# Residue replacements in a minibinder against a DUF1436 family protein

The target is a DUF1436 family protein from Acetobacteraceae.

Target sequence: MAAIRSKRCSIRRTDKWISIESEEVWYGTYFSRKGHVIHAPRDVTPEWIGLNVRLALQTSESFTPIDGSSVDREARIAMEDASNERRLAFWDDITVSYGYKSRDLAWKKFDLVFASWWFDLTNEIMLKSTKSSRGGGHSAWPRNRNEGRVFSVPIDASDRDIGEVVLKAFAKCEGPGKSTEPLFP

Starting binder sequence: SLRDKLRSFLESVLASGESLSQKLDEVEDAQIKVMSEYISNGASPEELKEVSSIFEEMFEIVLERN

The two are predicted to dock like this:
Amino acid sequence: MAAIRSKRCSIRRTDKWISIESEEVWYGTYFSRKGHVIHAPRDVTPEWIGLNVRLALQTSESFTPIDGSSVDREARIAMEDASNERRLAFWDDITVSYGYKSRDLAWKKFDLVFASWWFDLTNEIMLKSTKSSRGGGHSAWPRNRNEGRVFSVPIDASDRDIGEVVLKAFAKCEGPGKSTEPLFP
Amino acid sequence: SLRDKLRSFLESVLASGESLSQKLDEVEDAQIKVMSEYISNGASPEELKEVSSIFEEMFEIVLERN
């Protein structure tokens, strides 16, 4: 049983910009070392969003080894270091492109939507709205509280249809000061 | 035990009316959380291999029953 792994991307949005970032799955989700990563000013069309989400999912690479060989600590660290190098370069590019004074300010606040596609098993892109915390982390709602915060759209839908569903998912994202629900039970 | 907790979790996933994609996402998200905890706590390669094999069984069961 090789490669029962999803293809994933993260979609971020602020008042200035939107990004679509392919991810890798290796017992965790990591910024893609080679997949599609793009950003633009916030006022993009749904078509732009849908095109780039599909590209990011299609170029997502996923390989958690089934024989335990890549749970070896050294191999994991090497992959993590390469991923992080590209991730830091991405945030430096955001910092310069959108006029932030530092990288810390650039990644301080954004809405985040998670996307997944089980490419050899289903036709659906799953999109999950997230809630941010004061520490800057983001999480989707647990299954018993996720009504109206999980969306799907076929991978082969039009660019516009995919983009419209992403926008619906963003509309359900919450920041730390807006939630009326407990962050933790 | 971990195996008991994961069996209970898997049964709840299998009983849900969620799509195959959602069920697969939930098992993968659990794998990420558990493996990350074990790695951060310094688990041995043998422990990581055992936990990983439990999750691979869980994926197979989800596929089998859908």

All structures and binding effects described here are computed rather than measured.

## 1. S21F and E28Y

For this binder, S21F with E28Y is predicted to hinder binding severely. In helix 2, Phe21 packs on target Leu121 and Thr122 but loses the serine's hydrogen bond to Thr122. Tyr28 packs on the target's strands but gives up the glutamate's salt bridge to Arg8 and hydrogen bonds to Ser6. The pose shifts, suggesting that bulk substitutes poorly for these polar contacts. The starting design remains the reference.

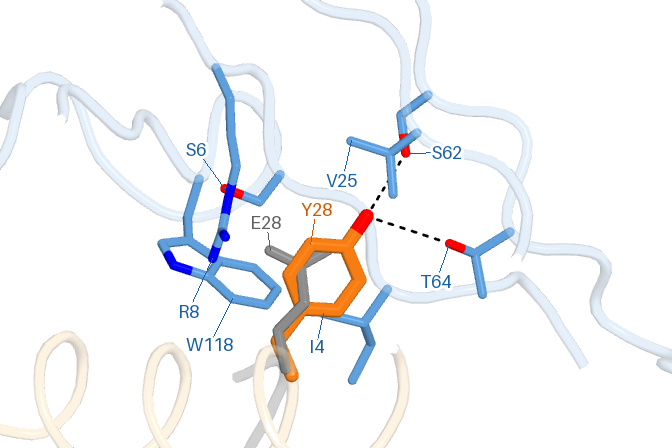
E28Y near target Ser6, Arg8 and Trp118, with the old side chain gray, the new one orange and target residues blue. These views use one predicted model apiece and draw its polar contacts as dashes; the text goes by what most predictions agree on, which may be fewer bonds.

## 2. E60I

With E60I, predicted binding is essentially unaffected. Glu60, in helix 3, only grazes target Met1, and isoleucine finds no lasting contact, so little is exchanged. The reference is unchanged.

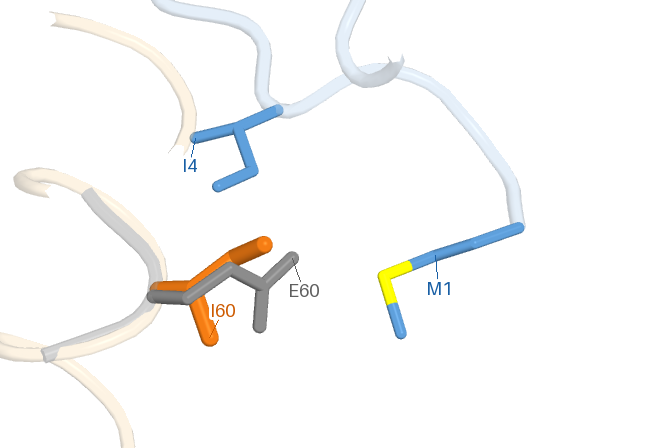
E60I with target Met1 and Ile4.

## 3. I32F

The modelled interface after I32F is more stable. Ile32, in helix 2, packs only against target Gly28, whereas phenylalanine also reaches Arg8, Val25, Tyr27 and Thr29. Glycine has no side chain and probably leaves room for a flat ring to lie across this strand surface. This variant becomes the reference.

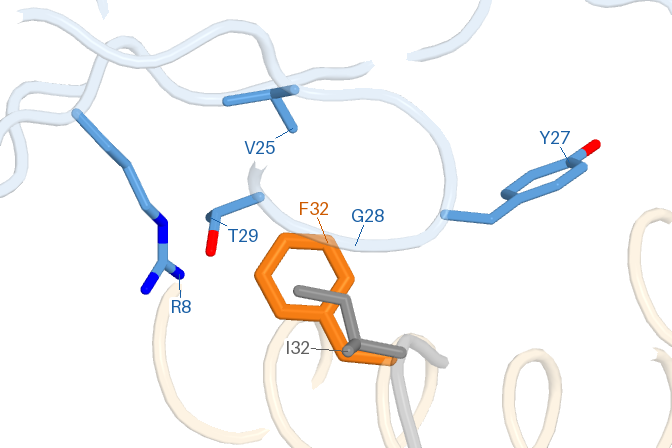
I32F with target Arg8, Val25, Tyr27, Gly28 and Thr29.

## 4. K23L and E28Y

The K23L and E28Y variant is predicted to bind far worse. No reliable pose emerges, so the new contacts are unknown. Binder Lys23 has no persistent target contact, which makes the loss of Glu28 and its pairing with target Arg8 the likelier cause. Neither replacement is kept.

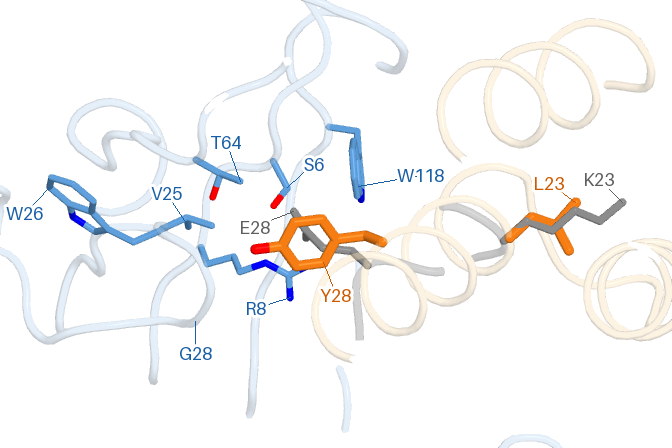
E28Y and K23L, with target residues including Ser6, Arg8 and Trp118.

## 5. E28R, D29S and I39F

Predicted affinity after E28R, D29S and I39F is sharply reduced, and the binder cannot be placed with confidence. In the reference, binder Glu28 and Asp29 both pair with target Arg8, and Asp29 also with Lys128. Removing both acids and adding a positive charge plausibly turns attraction into repulsion. Binder Ile39 only brushes target Arg76, and the effect of enlarging it cannot be separated. The reference stands.

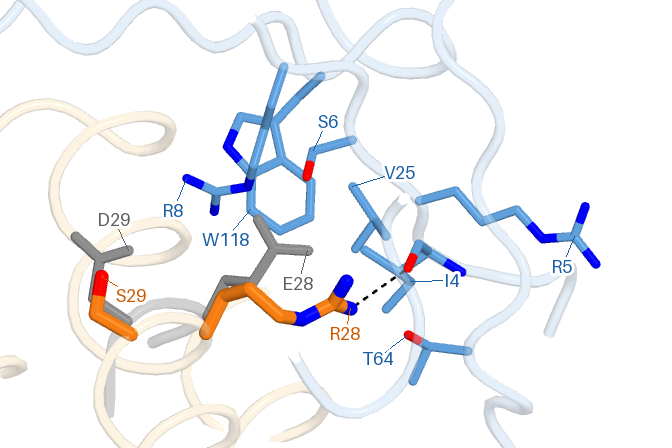
E28R and D29S, with target residues including Ser6, Arg8 and Trp118.

## 6. L48E

With L48E, the binder is expected to hold the target about as firmly. Leu48, in helix 3, lacks a steady contact in the reference, while glutamate forms a salt bridge to target Arg76. Exposed ion pairs often add little because water competes for both partners, and binder Leu20 also loses its packing on target Thr122. The replacement is not adopted.

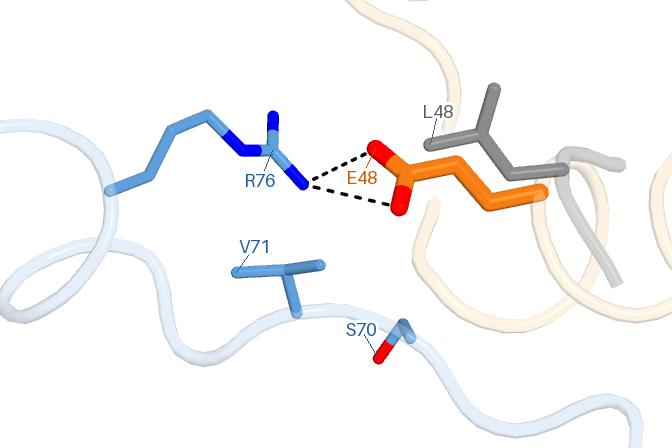
L48E with target Ser70, Val71 and Arg76.

## 7. P45E

P45E is predicted to be binding-neutral. Pro45, in helix 3, makes no consistent contact, and glutamate merely skims the target from Ser70 to Arg73. The position appears peripheral, and proline is retained.

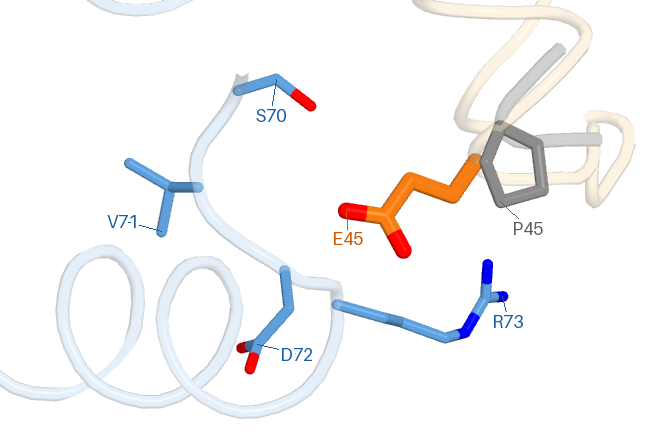
P45E with target Ser70, Val71, Asp72 and Arg73.

## 8. S21G

After S21G, computed binding is little changed. Binder Ser21 hydrogen-bonds to target Thr122 and packs on Met126, whereas glycine hardly reaches either. These contacts therefore seem dispensable, and their loss alone is unlikely to explain variant 1. The reference keeps serine.

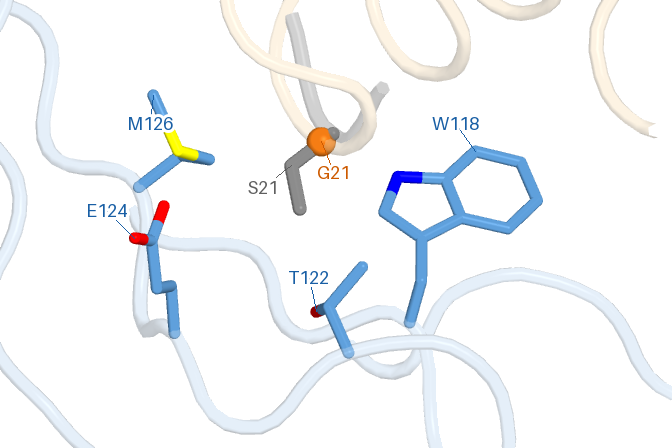
S21G with target Trp118, Thr122, Glu124 and Met126.

## 9. S21Q, E28Q and F32I

The modelled interface after S21Q, E28Q and F32I is much less stable. Binder Gln21 trades the hydrogen bond to target Thr122 for packing on Trp118. Gln28 hydrogen-bonds to target Ser6 and Arg8 but, being neutral, forms no salt bridge. Ile32 again touches only target Gly28, undoing the broader packing of variant 3. Lost charge and lost packing probably both contribute, and the variant is discarded.

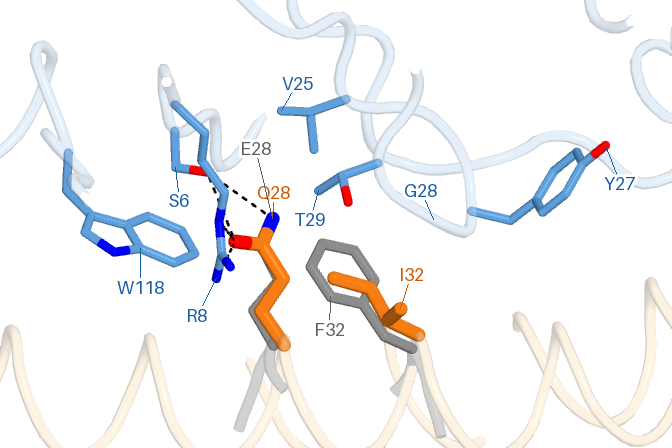
E28Q and F32I, with target residues including Arg8, Tyr27, Gly28 and Trp118.

## 10. K49Q, S52A and E60H

The K49Q, S52A and E60H variant is predicted to bind better. All three positions lie in helix 3. Gln49 packs on target Ser69, where lysine only grazed the same loop. Ala52 gives up a hydrogen bond to target Tyr27 but still packs on it and adds Gly68. His60 gains packing on target Ile4, as does binder Leu63. A closer fit against the target's loops may explain the gain, although no single replacement can be credited. All three enter the reference.

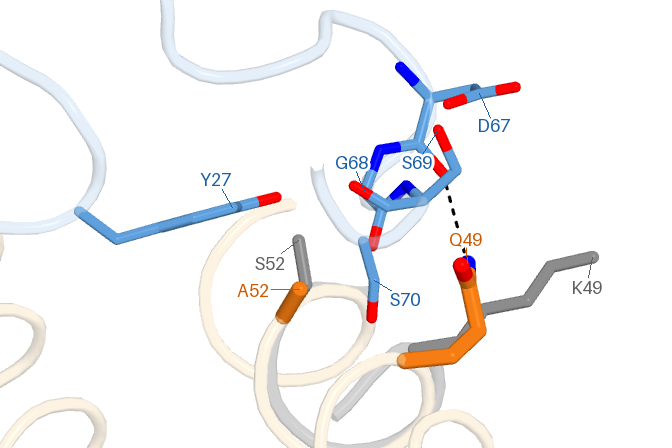
K49Q and S52A with target Tyr27, Asp67, Gly68, Ser69 and Ser70.

## 11. K33A and L63V

Predicted affinity after K33A and L63V is improved. Neither lysine nor alanine at binder position 33 makes steady contact. In helix 3, Val63 keeps the leucine's packing on target Ile4 but loses Leu121. The contacts do not explain the improvement. Both replacements are carried forward.

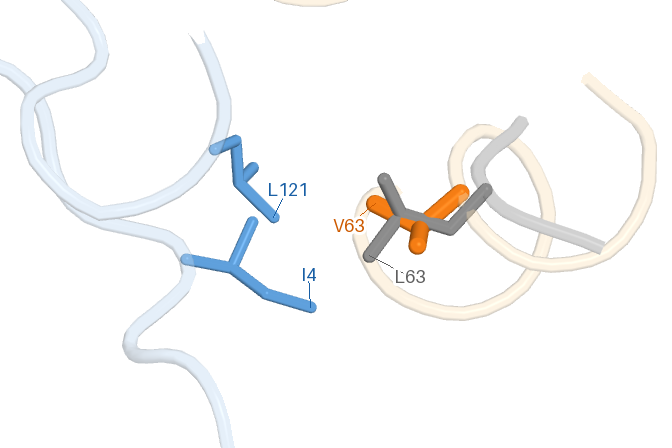
L63V with target Ile4 and Leu121.

## 12. L24E and P45K

With L24E and P45K, the binder is expected to hold the target far less firmly, and no dependable pose is found. Leu24, in helix 2, packs on target Trp118, and burying a carboxylate against that ring is probably costly. Binder position 45 tolerates glutamate, making L24E the stronger suspect, though lysine is not tested alone. The reference is retained.

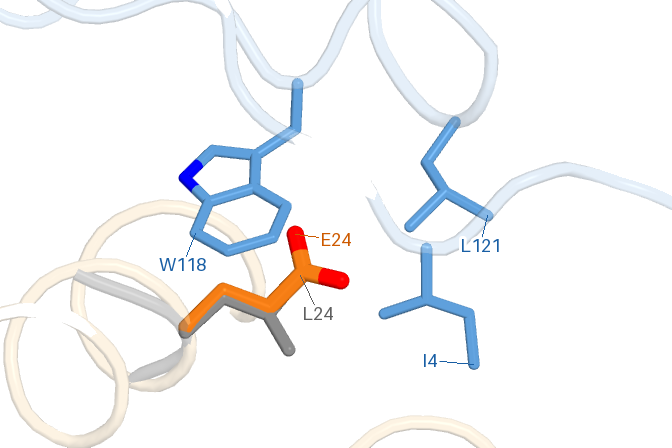
L24E, laid onto the earlier design's pose, with target Ile4, Trp118 and Leu121.

## 13. S12D and V13A

S12D with V13A is predicted to hinder binding. Both helix 1 positions make only marginal contact with target Arg143 before and after, and the aspartate forms no salt bridge. The contacts leave the decline unexplained, and neither replacement is kept.

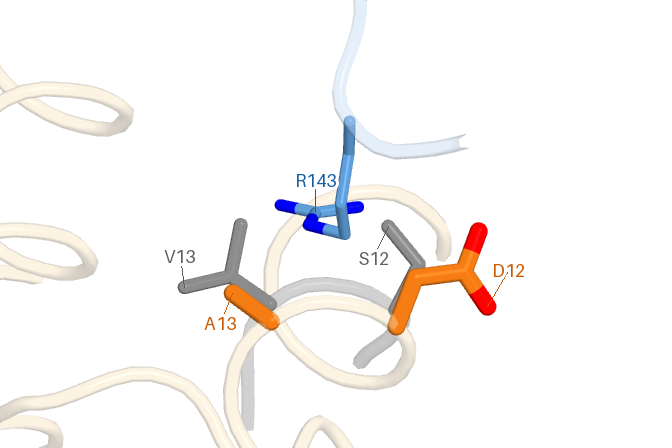
S12D and V13A with target Arg143.

## 14. S21E and E26D

After S21E and E26D, computed binding suffers greatly. Binder Glu21 packs on target Trp118 and Thr122, bringing a negative charge near target Glu124. Asp26, one carbon shorter than the glutamate it replaces in helix 2, loses the salt bridge to target Arg143. Repulsion, insufficient reach or both may be responsible. The reference is unchanged.

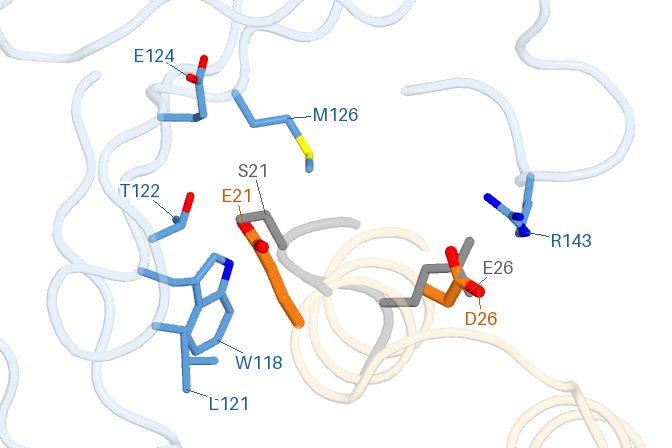
S21E and E26D, with target residues including Trp118, Thr122, Glu124 and Arg143.

## 15. D25Q, E28D and Q49N

The interface after D25Q, E28D and Q49N is predicted to be far less stable, with no trustworthy pose. Binder Asp25 pairs with target Arg8 and Lys128 and hydrogen-bonds to Ser116 and Trp118, a network that neutral glutamine is unlikely to reproduce. Shorter side chains may also fall short of the partners of binder Glu28 and of Gln49, which in this reference hydrogen-bonds to the backbone of target Ile66. The variant is dropped.

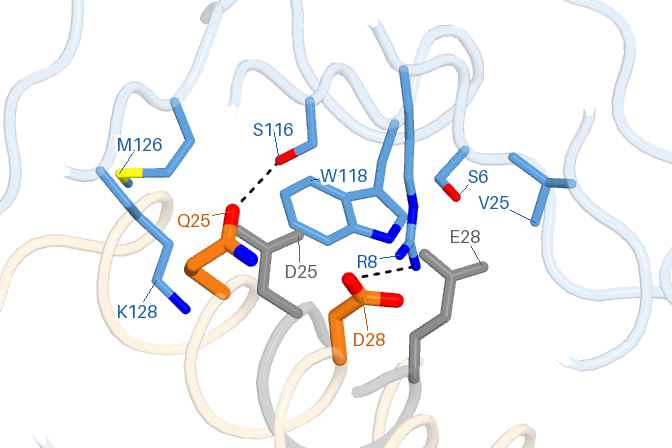
D25Q and E28D, with target residues including Arg8, Ser116, Trp118 and Lys128.

## 16. D29E

The D29E variant is predicted to bind about the same. Glutamate preserves both salt bridges from helix 2 to target Arg8 and Lys128, whose flexible side chains presumably absorb the extra length. Aspartate stays in the reference.

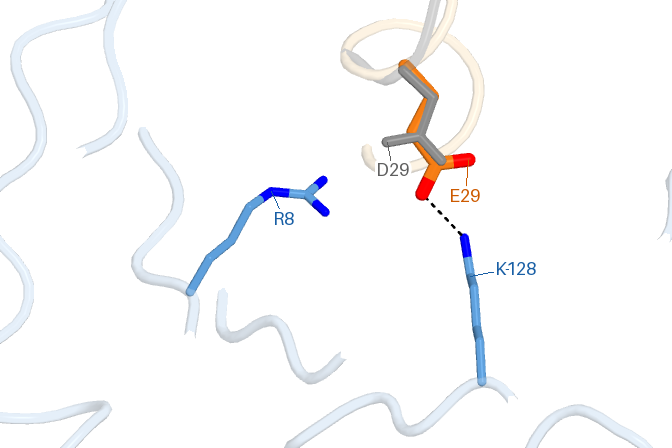
D29E with target Arg8 and Lys128.

## 17. E28A and A52D

Predicted affinity after E28A and A52D is greatly reduced, and the pose is uncertain. Alanine cannot supply the polar contacts of binder Glu28 with target Ser6 and Arg8. Binder Ala52 packs on target Pro65 in this reference, a nonpolar contact that probably suits aspartate poorly. Neither replacement is adopted.

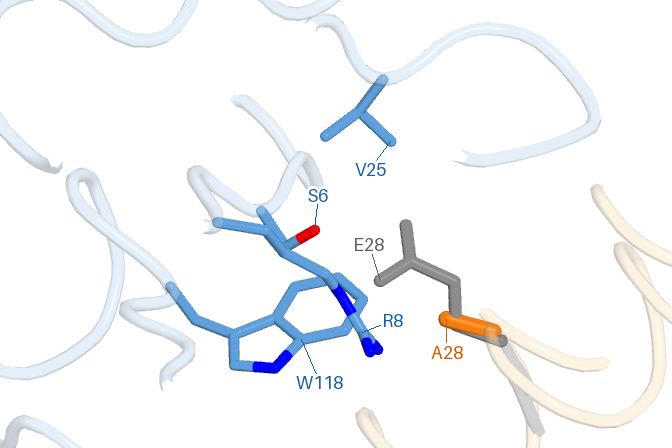
E28A, laid onto the earlier design's pose, with target Ser6, Arg8, Val25 and Trp118.

## Final design and target preferences

The best design is variant 11, which carries I32F, K33A, K49Q, S52A, E60H and L63V. It is predicted to bind far better than the starting design, with a confidently modelled interface.

Final binder sequence: SLRDKLRSFLESVLASGESLSQKLDEVEDAQFAVMSEYISNGASPEELQEVASIFEEMFHIVVERN

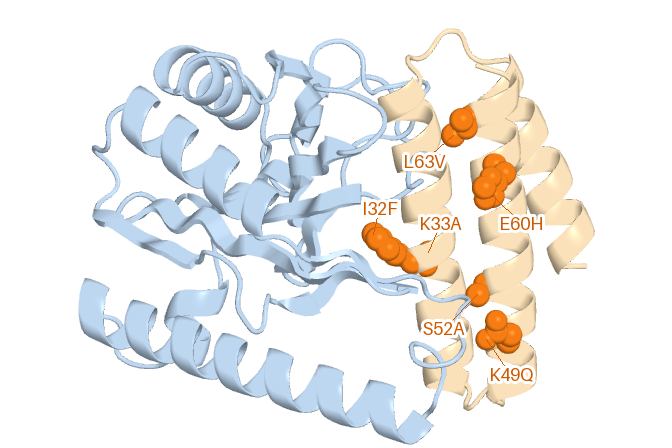
The final complex, with the target pale blue, the binder pale orange and side chains that differ from the start as orange spheres.

The predictions favor an acidic face on helix 2, with Asp25, Glu28 and either acid at position 29 meeting target Arg8 and Lys128, and Glu26 reaching target Arg143. Every variant that replaces Glu28 fares far worse, although each carries other changes too. Nonpolar packing complements these charges: binder Leu24 and Phe59 rest on target Trp118, and the ring of Phe32 covers the surface around target Gly28, the only gain traced to one replacement.

On helix 3, the predictions favor Gln49, a small Ala52 and His60 as a group, with Val63 joining His60 against target Ile4. Added acids at binder positions 45 and 48 bring no predicted benefit. They argue against weakening the acidic face, placing charge at the packing positions 24 and 52, and enlarging residue 21, though these cautions all rest on combined replacements.